Binder side chains and their contacts on dihydrofolate reductase

One asparagine stands out at this site on bacterial dihydrofolate reductase. It sits in a loop, and the backbone at the end of an 82-residue minibinder gathers around it with hydrogen bonds. The structures and binding effects here are all computed, and only experiments could confirm them.

The target sequence is: MSYSIIAAIGKNNELGINNQLIWSLPNDLKFFKEKTTGKTIIMGRKTFESLPRMLPKRKHIVLSSKNTFPEEVECFKSLEELFEKYNDSEEEIFVIGGASVYKSFLEYATKLYLTEIDAECKNADAYFPKFDKNNYEKEFLSENKDNEITYKHILYKRK

The starting binder is: MSIIDELLKLIEEEMGKANEKEKKVFREFYEILEKLKEKPSKKLAIKLAFVVMSAEEEGLDEGFPIFDELWNFLKNFDKYRR

Folding the sequences together gives this model.
């Protein structure tokens, strides 16, 4: 069992406004593609509904009390149900949001792929949970700039 | 001619070389770009990025300059949004 979190966050851990991304970062989307293509992705209902389309070459898991999703989407009502199915898997599974799902998986994730955006948004209404960076080894992966916004791809690996 | 008009023209030119699967994607690019021309929108720009990325994941970008041009446009969308 290997859970990796992937998220893009502002200087103050800003994730979004009204269930939408705050910044348009095409090269961060390419980074997301590189990490998640061919993998299983886990998300909450609102994150699934915010996707412009289902992502090719990925298995979609949605955590929701009601299964109102297409047949190819796997829906679990609880973390316990999800863990029972994937408990012994060596598969790397990516948690892609939103804020409450990130919070639920933070203690189980061994890797955090964080895009750290050099920008702030005072109107954000969703935030990535705070975590103790001392519990992680930090690795710089890359830096990029889109729409005059600089950001870094950082890997936090649980010690 | 606007940057979006240049992109639309390039799509029209490349459509002649495209198979039916590629044409379907190019029509989607075209429709989103037309909406962006009428009213700039970060939401539509993000949608376009997903469509381009999905098409590349399906291998539909081979031999078509429009894909690189769309990424360049999207990386600089805030600059062209006026």
């Amino acid at each position: 069992m290997s859970y990796s979190i992937i998220a893009a966050i502002g200087k103050n851990n800003e994730l979004g406004i009204n269930n939408q991304l705050i910044w348009s970062l095409p090269n961060d989307l390419k980074f997301f593609k590189e990490k998640t293509t061919g993998k299983t992705i886990i998300m909450g209902r609102k994150t699934f509904e915010s996707l412009p389309r289902m992502l090719p070459k990925r298995k979609h898991i949605v955590l929701s009390s009601k299964n109102t999703f297409p047949e190819e989407v796997e829906c679990f009502k609880s973390l316990e149900e999800l863990f029972e199915k994937y408990n012994d898997s060596e598969e790397e599974i990516f948690v892609i949001g939103g804020a409450s799902v990130y919070k639920s998986f933070l203690e189980y994730a061994t890797k955090l792929y964080l895009t750290e955006i050099d920008a702030e948004c005072k109107n954000a209404d969703a935030y990535f949970p705070k975590f103790d960076k001392n519990n992680y080894e930090k690795e710089f992966l890359s830096e990029n700039k889109d729409n005059e916004i600089t950001y870094k791809h950082i890997l936090y690996k649980r010690k | 001619m606007s940057i979006i008009d240049e992109l639309l023209k390039l799509i029209e030119e490349e459509m002649g070389k495209a198979n039916e699967k590629e044409k379907k994607v190019f029509r989607e690019f075209y429709e989103i770009l037309e909406k962006l021309k009428e009213k700039p929108s970060k939401k539509l720009a993000i949608k376009l990025a997903f469509v381009v990325m999905s098409a590349e994941e399906e291998g539909l970008d081979e031999g078509f300059p429009i894909f690189d041009e769309l990424w360049n446009f999207l990386k600089n969308f805030d600059k062209y949004r006026r």

That asparagine is the target's N147, met by the binder's helix 4. Binder helix 3 lies across the target's L21, L29, P52, L55 and P56, with the basic K33, R53 and R58 nearby. Every change is in the binder, and each mutant is built on and compared with the incumbent, the best design so far.

E57S, in helix 3, is predicted to improve binding. The glutamate touches the target's K33, hydrogen-bonds to T37 and the K57 backbone, and forms a salt bridge with R58. Serine keeps only a hydrogen bond to R58. Elsewhere, binder K75 gains target D146 and binder K47 loses target P52. The contacts do not explain the gain, though a small polar group may be cheaper to fit here. This mutant becomes the incumbent.

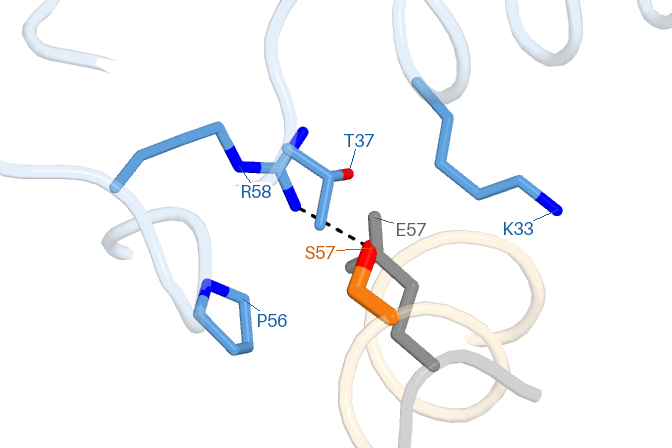
E57S with target K33, T37, P56 and R58, showing the old side chain in gray, the new in orange and target residues in blue. Throughout, dashed lines are the polar contacts of just the one model drawn; the text counts only contacts that most of the models share.

F77L, in helix 4, leaves predicted binding about the same. Both residues make a backbone hydrogen bond with target N147, and leucine also leans against it. Binder N76 gains a bond to N147, while D78 loses its hold there and K79 loses a salt bridge to target E148. The trades may cancel, and F77 stays.

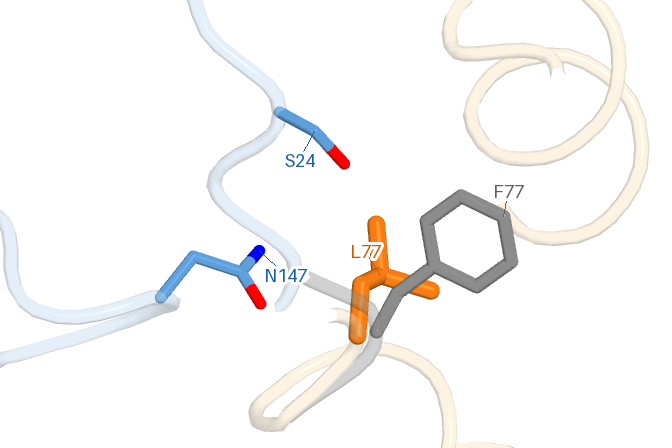
F77L with target S24 and N147.

With S54I, in helix 3, predicted binding improves. Serine reaches only the target's P56, whereas isoleucine rests against R53, L55 and P56. Binder K43 picks up target Q20 and S57 picks up P56, although F50 lets go of L55. A branched hydrocarbon probably covers this largely nonpolar loop surface better than a hydroxyl can. I54 joins S57 in the incumbent.

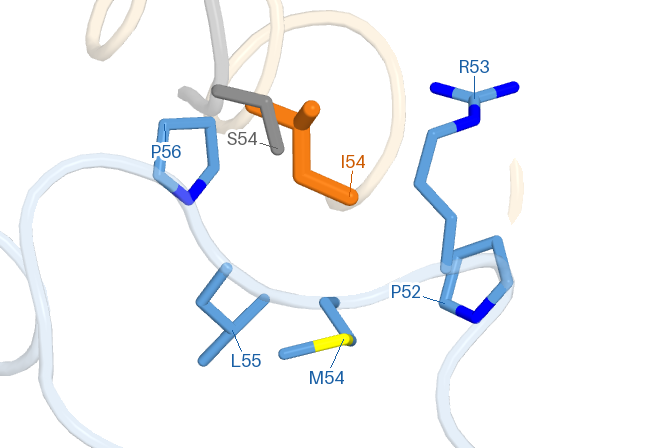
S54I with target P52, R53, M54, L55 and P56.

I54R is predicted to impair binding severely. No reliable bound arrangement emerges, so there are no new contacts to compare with isoleucine's. A long cation plausibly suits neither the target's nonpolar L55 and P56 nor its positive R53. The change is dropped.

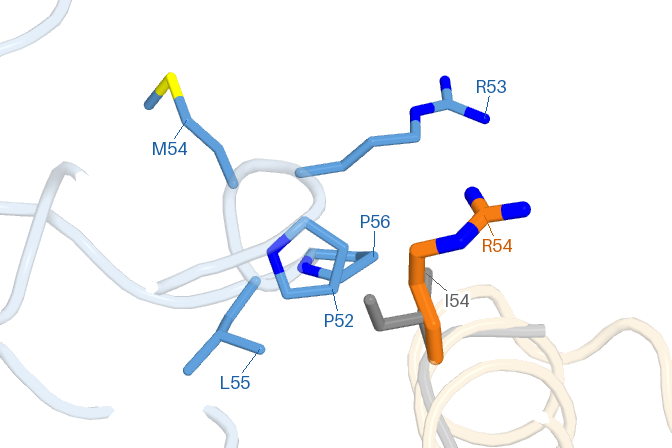
I54R with target P52, R53, M54, L55 and P56.

I54E also greatly impairs predicted binding, again leaving the binder's placement uncertain. Glutamate might seem a partner for target R53, but since both charges fare badly, the likelier reading is that this spot resists burying a charge. Isoleucine stays.

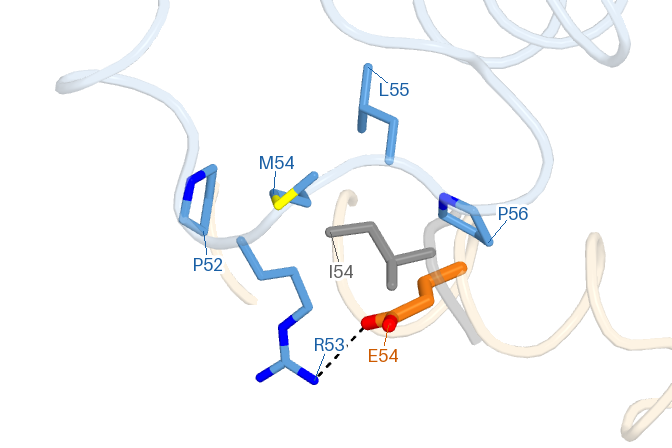
I54E with target P52, R53, M54, L55 and P56.

E58Q, in helix 3, makes little difference to predicted binding. Glutamate and glutamine both lie against target P56, which suggests that the negative charge is dispensable. The incumbent stands.

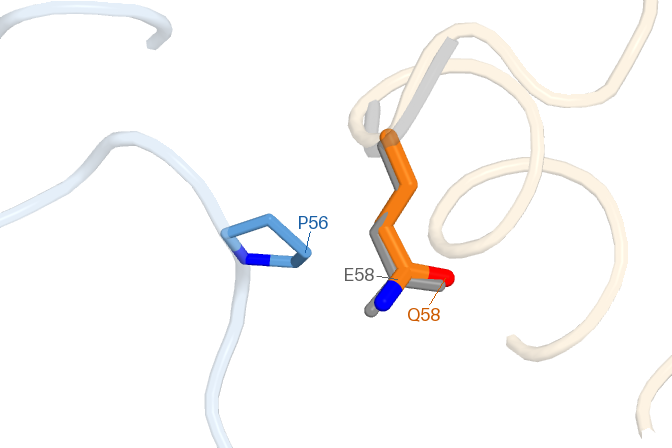
E58Q with target P56.

Together, I54V and K75F are predicted to impair binding sharply. Valine keeps the target's R53 and P56 but misses L55. In helix 4, lysine touches target P26 and D146 and shares a backbone-to-backbone hydrogen bond with N147; phenylalanine keeps only D146 and shifts toward N27 and K145. Binder F50 also trades target L29 for L51 and L55. The shorter branch, the lost backbone bond or both could be responsible, and neither change is kept.

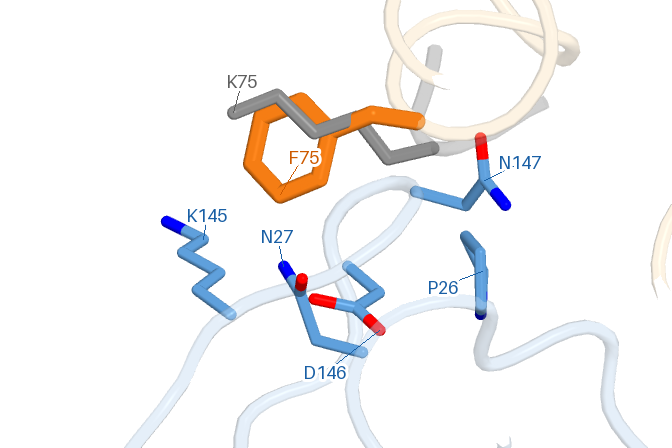
K75F with target P26, N27, K145, D146 and N147.

For K43L, in helix 3, predicted binding holds steady. Leucine meets target Q20 as lysine does, so this contact seems not to need a charge. K43 remains.

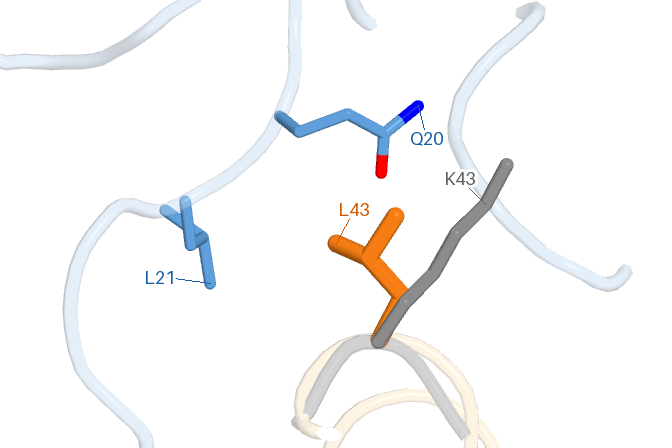
K43L with target Q20 and L21.

The pair K47L and D78S is predicted to improve binding. In helix 3, K47 has no consistent partner, while leucine settles against target P52, a natural match of nonpolar surfaces. In helix 4, serine preserves aspartate's backbone hydrogen bond and contact with target N147, and removes a negative charge near target E148. Either could help, and neither is tested alone. Both enter the incumbent.

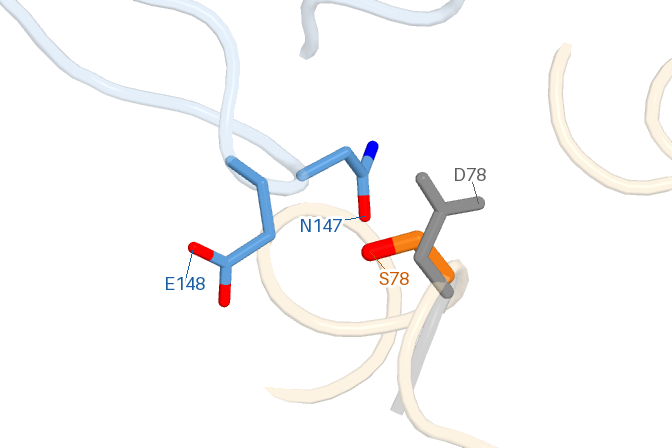
D78S with target N147 and E148.

Combining K42E and K79R has no clear effect on predicted binding. In helix 3, lysine's hydrogen bond to the backbone of target I22 gives way to glutamate touching S24 and bonding to its backbone. In helix 4, arginine fails to maintain lysine's salt bridge with target E148. These contacts may be minor, or their effects may offset. Both lysines stay.

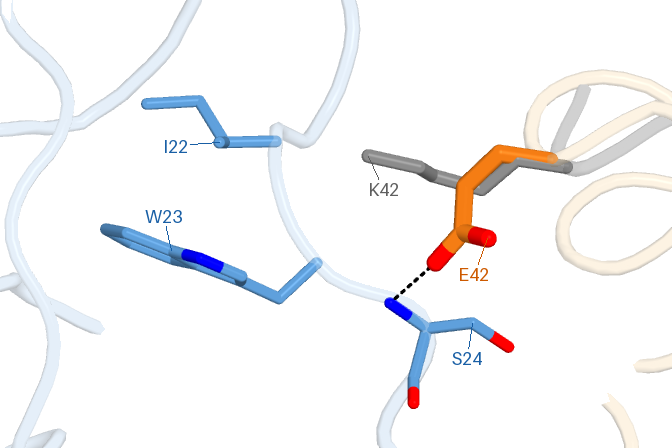
K42E with target I22, W23 and S24.

F77Y is predicted to bind much as the incumbent does. The backbone hydrogen bond to target N147 persists and the hydroxyl adds no contact, consistent with this position working through its main chain. It is not adopted.

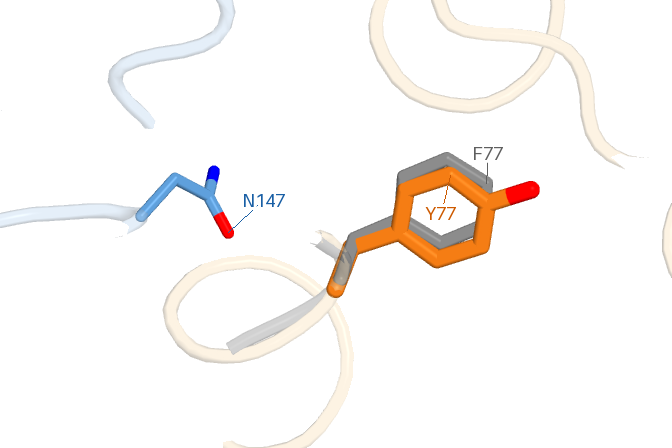
F77Y with target N147.

Predicted binding is essentially unchanged by K79M. Methionine only grazes target E148, so the salt bridge disappears at no evident cost and probably contributes little. The incumbent keeps K79.

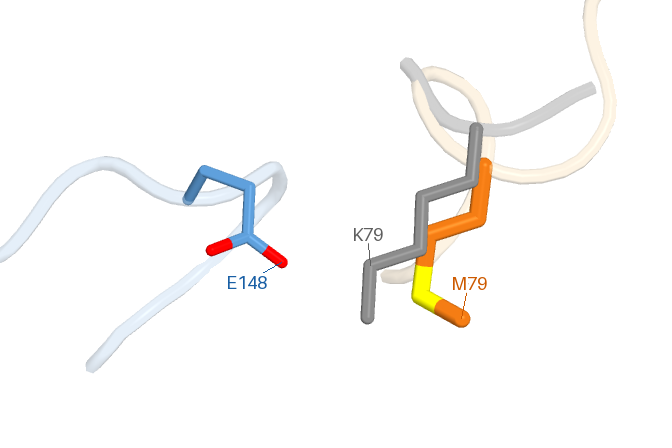
K79M with target E148.

A45L with F77L is predicted to impair binding. At position 45 in helix 3, alanine and leucine alike only brush target S24, and L77 again keeps the backbone bond to N147 while leaning on it. Binder F50 loses target L21, and K75 comes close to the like-charged target K30. F77L was neutral in an earlier background, so suspicion falls on extra bulk at 45, but that change is not isolated. Both are discarded.

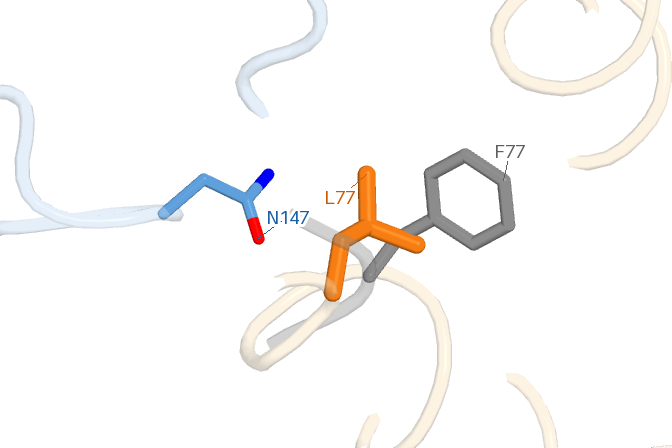
F77L with target N147.

I54S and S57E, which restore two starting residues, heavily impair predicted binding. Position 54 loses target L55 and keeps only P56. Position 57 gives up P56 and regains its network with target K33, T37, K57 and R58. Binder F50 moves from target L21 to L55, and E58 leaves P56. This agrees with the earlier single changes and suggests that more polar contacts cannot substitute for a close fit on this loop. I54 and S57 stay.

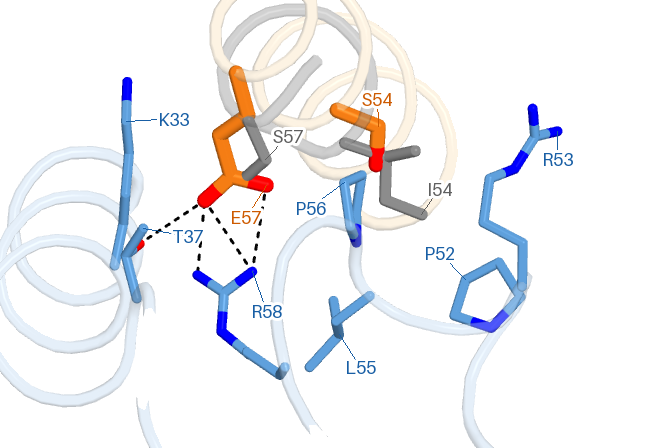
S57E and I54S with target K33, T37, P52, R53, L55, P56 and R58.

E56K, in helix 3, is predicted to impair binding by a wide margin. Glutamate forms a salt bridge with target K33, whereas lysine hardly reaches it. Binder W71 also leaves target K30 and gains a hydrogen bond to N27. Replacing attraction with repulsion is the likely cause, and E56 is retained.

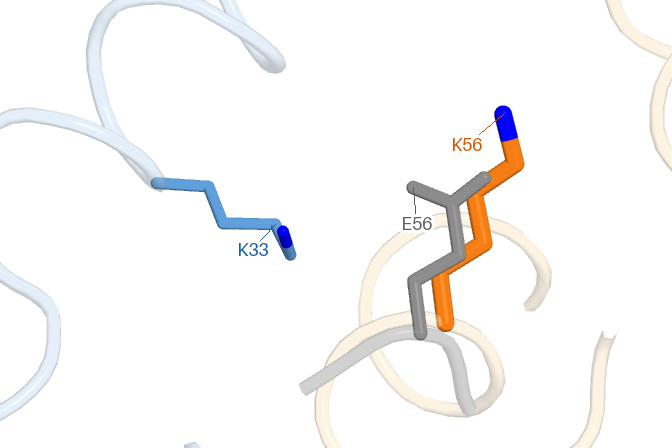
E56K with target K33.

K43H neither improves nor impairs predicted binding noticeably. Lysine only skims target Q20 in this incumbent, and histidine sits more fully against it. As with leucine, the contact seems to matter little, so K43 stays.

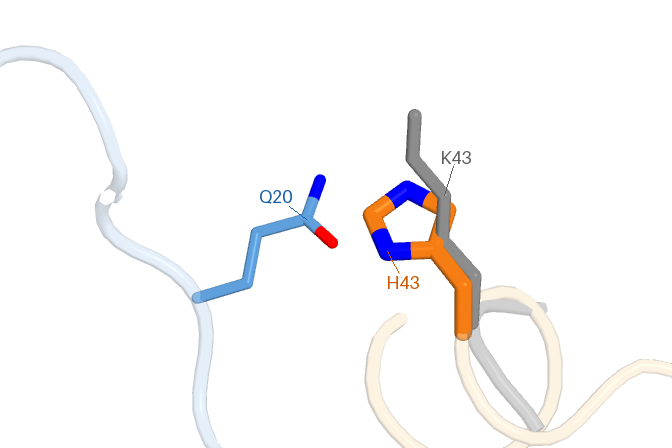
K43H with target Q20.

E58L impairs predicted binding. Leucine touches target P56 just as glutamate does, so the contacts offer no explanation. Since glutamine is tolerated, this position may be partly exposed and prefer a polar tip. The change is not kept.

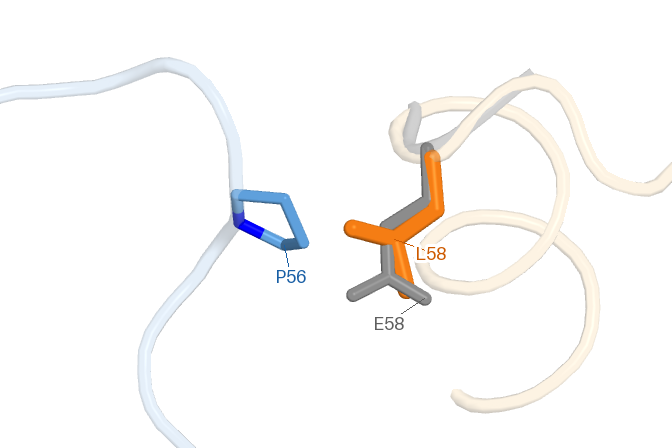
E58L with target P56.

The best design overall carries K47L, S54I, E57S and D78S. It is predicted to bind far better than the starting binder, and its interface is modelled with confidence.

Its sequence is: MSIIDELLKLIEEEMGKANEKEKKVFREFYEILEKLKEKPSKKLAILLAFVVMIAESEGLDEGFPIFDELWNFLKNFSKYRR

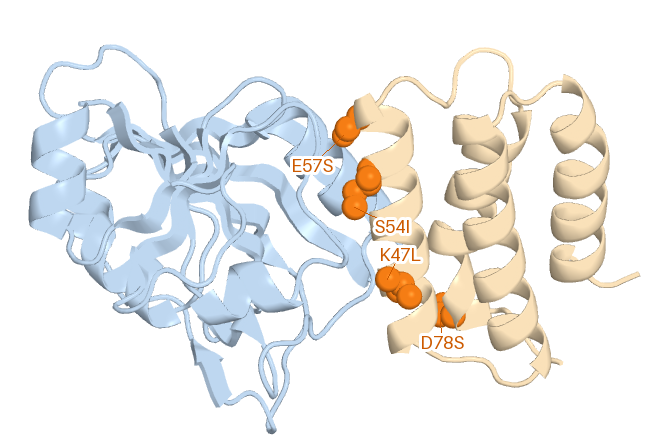
The whole final complex, with the target in pale blue, the binder in pale orange and side chains that differ from the start as orange spheres.

The predictions favor a nonpolar face on helix 3 with well-placed polar groups alongside. Binder position 54 does best with isoleucine against target L55 and P56, position 57 with a small serine bonding to target R58, and position 56 with glutamate opposite target K33. Position 58 prefers a polar side chain, charged or not. Leucine at 47, against target P52, and serine at 78 are favored as a pair. Binder I46, F50, M53, W71 and L74 supply further nonpolar contact, and E28 pairs with target R53, though none of these is varied.

Helix 4 holds target N147 largely through backbone bonds, and the side chains at 77 and 79, like that at 43, look tolerant. The predictions argue against either charge at 54, a return to serine there, lysine at 56 and leucine at 58. They also disfavor valine at 54 combined with phenylalanine at 75, and leucine at 45 combined with leucine at 77.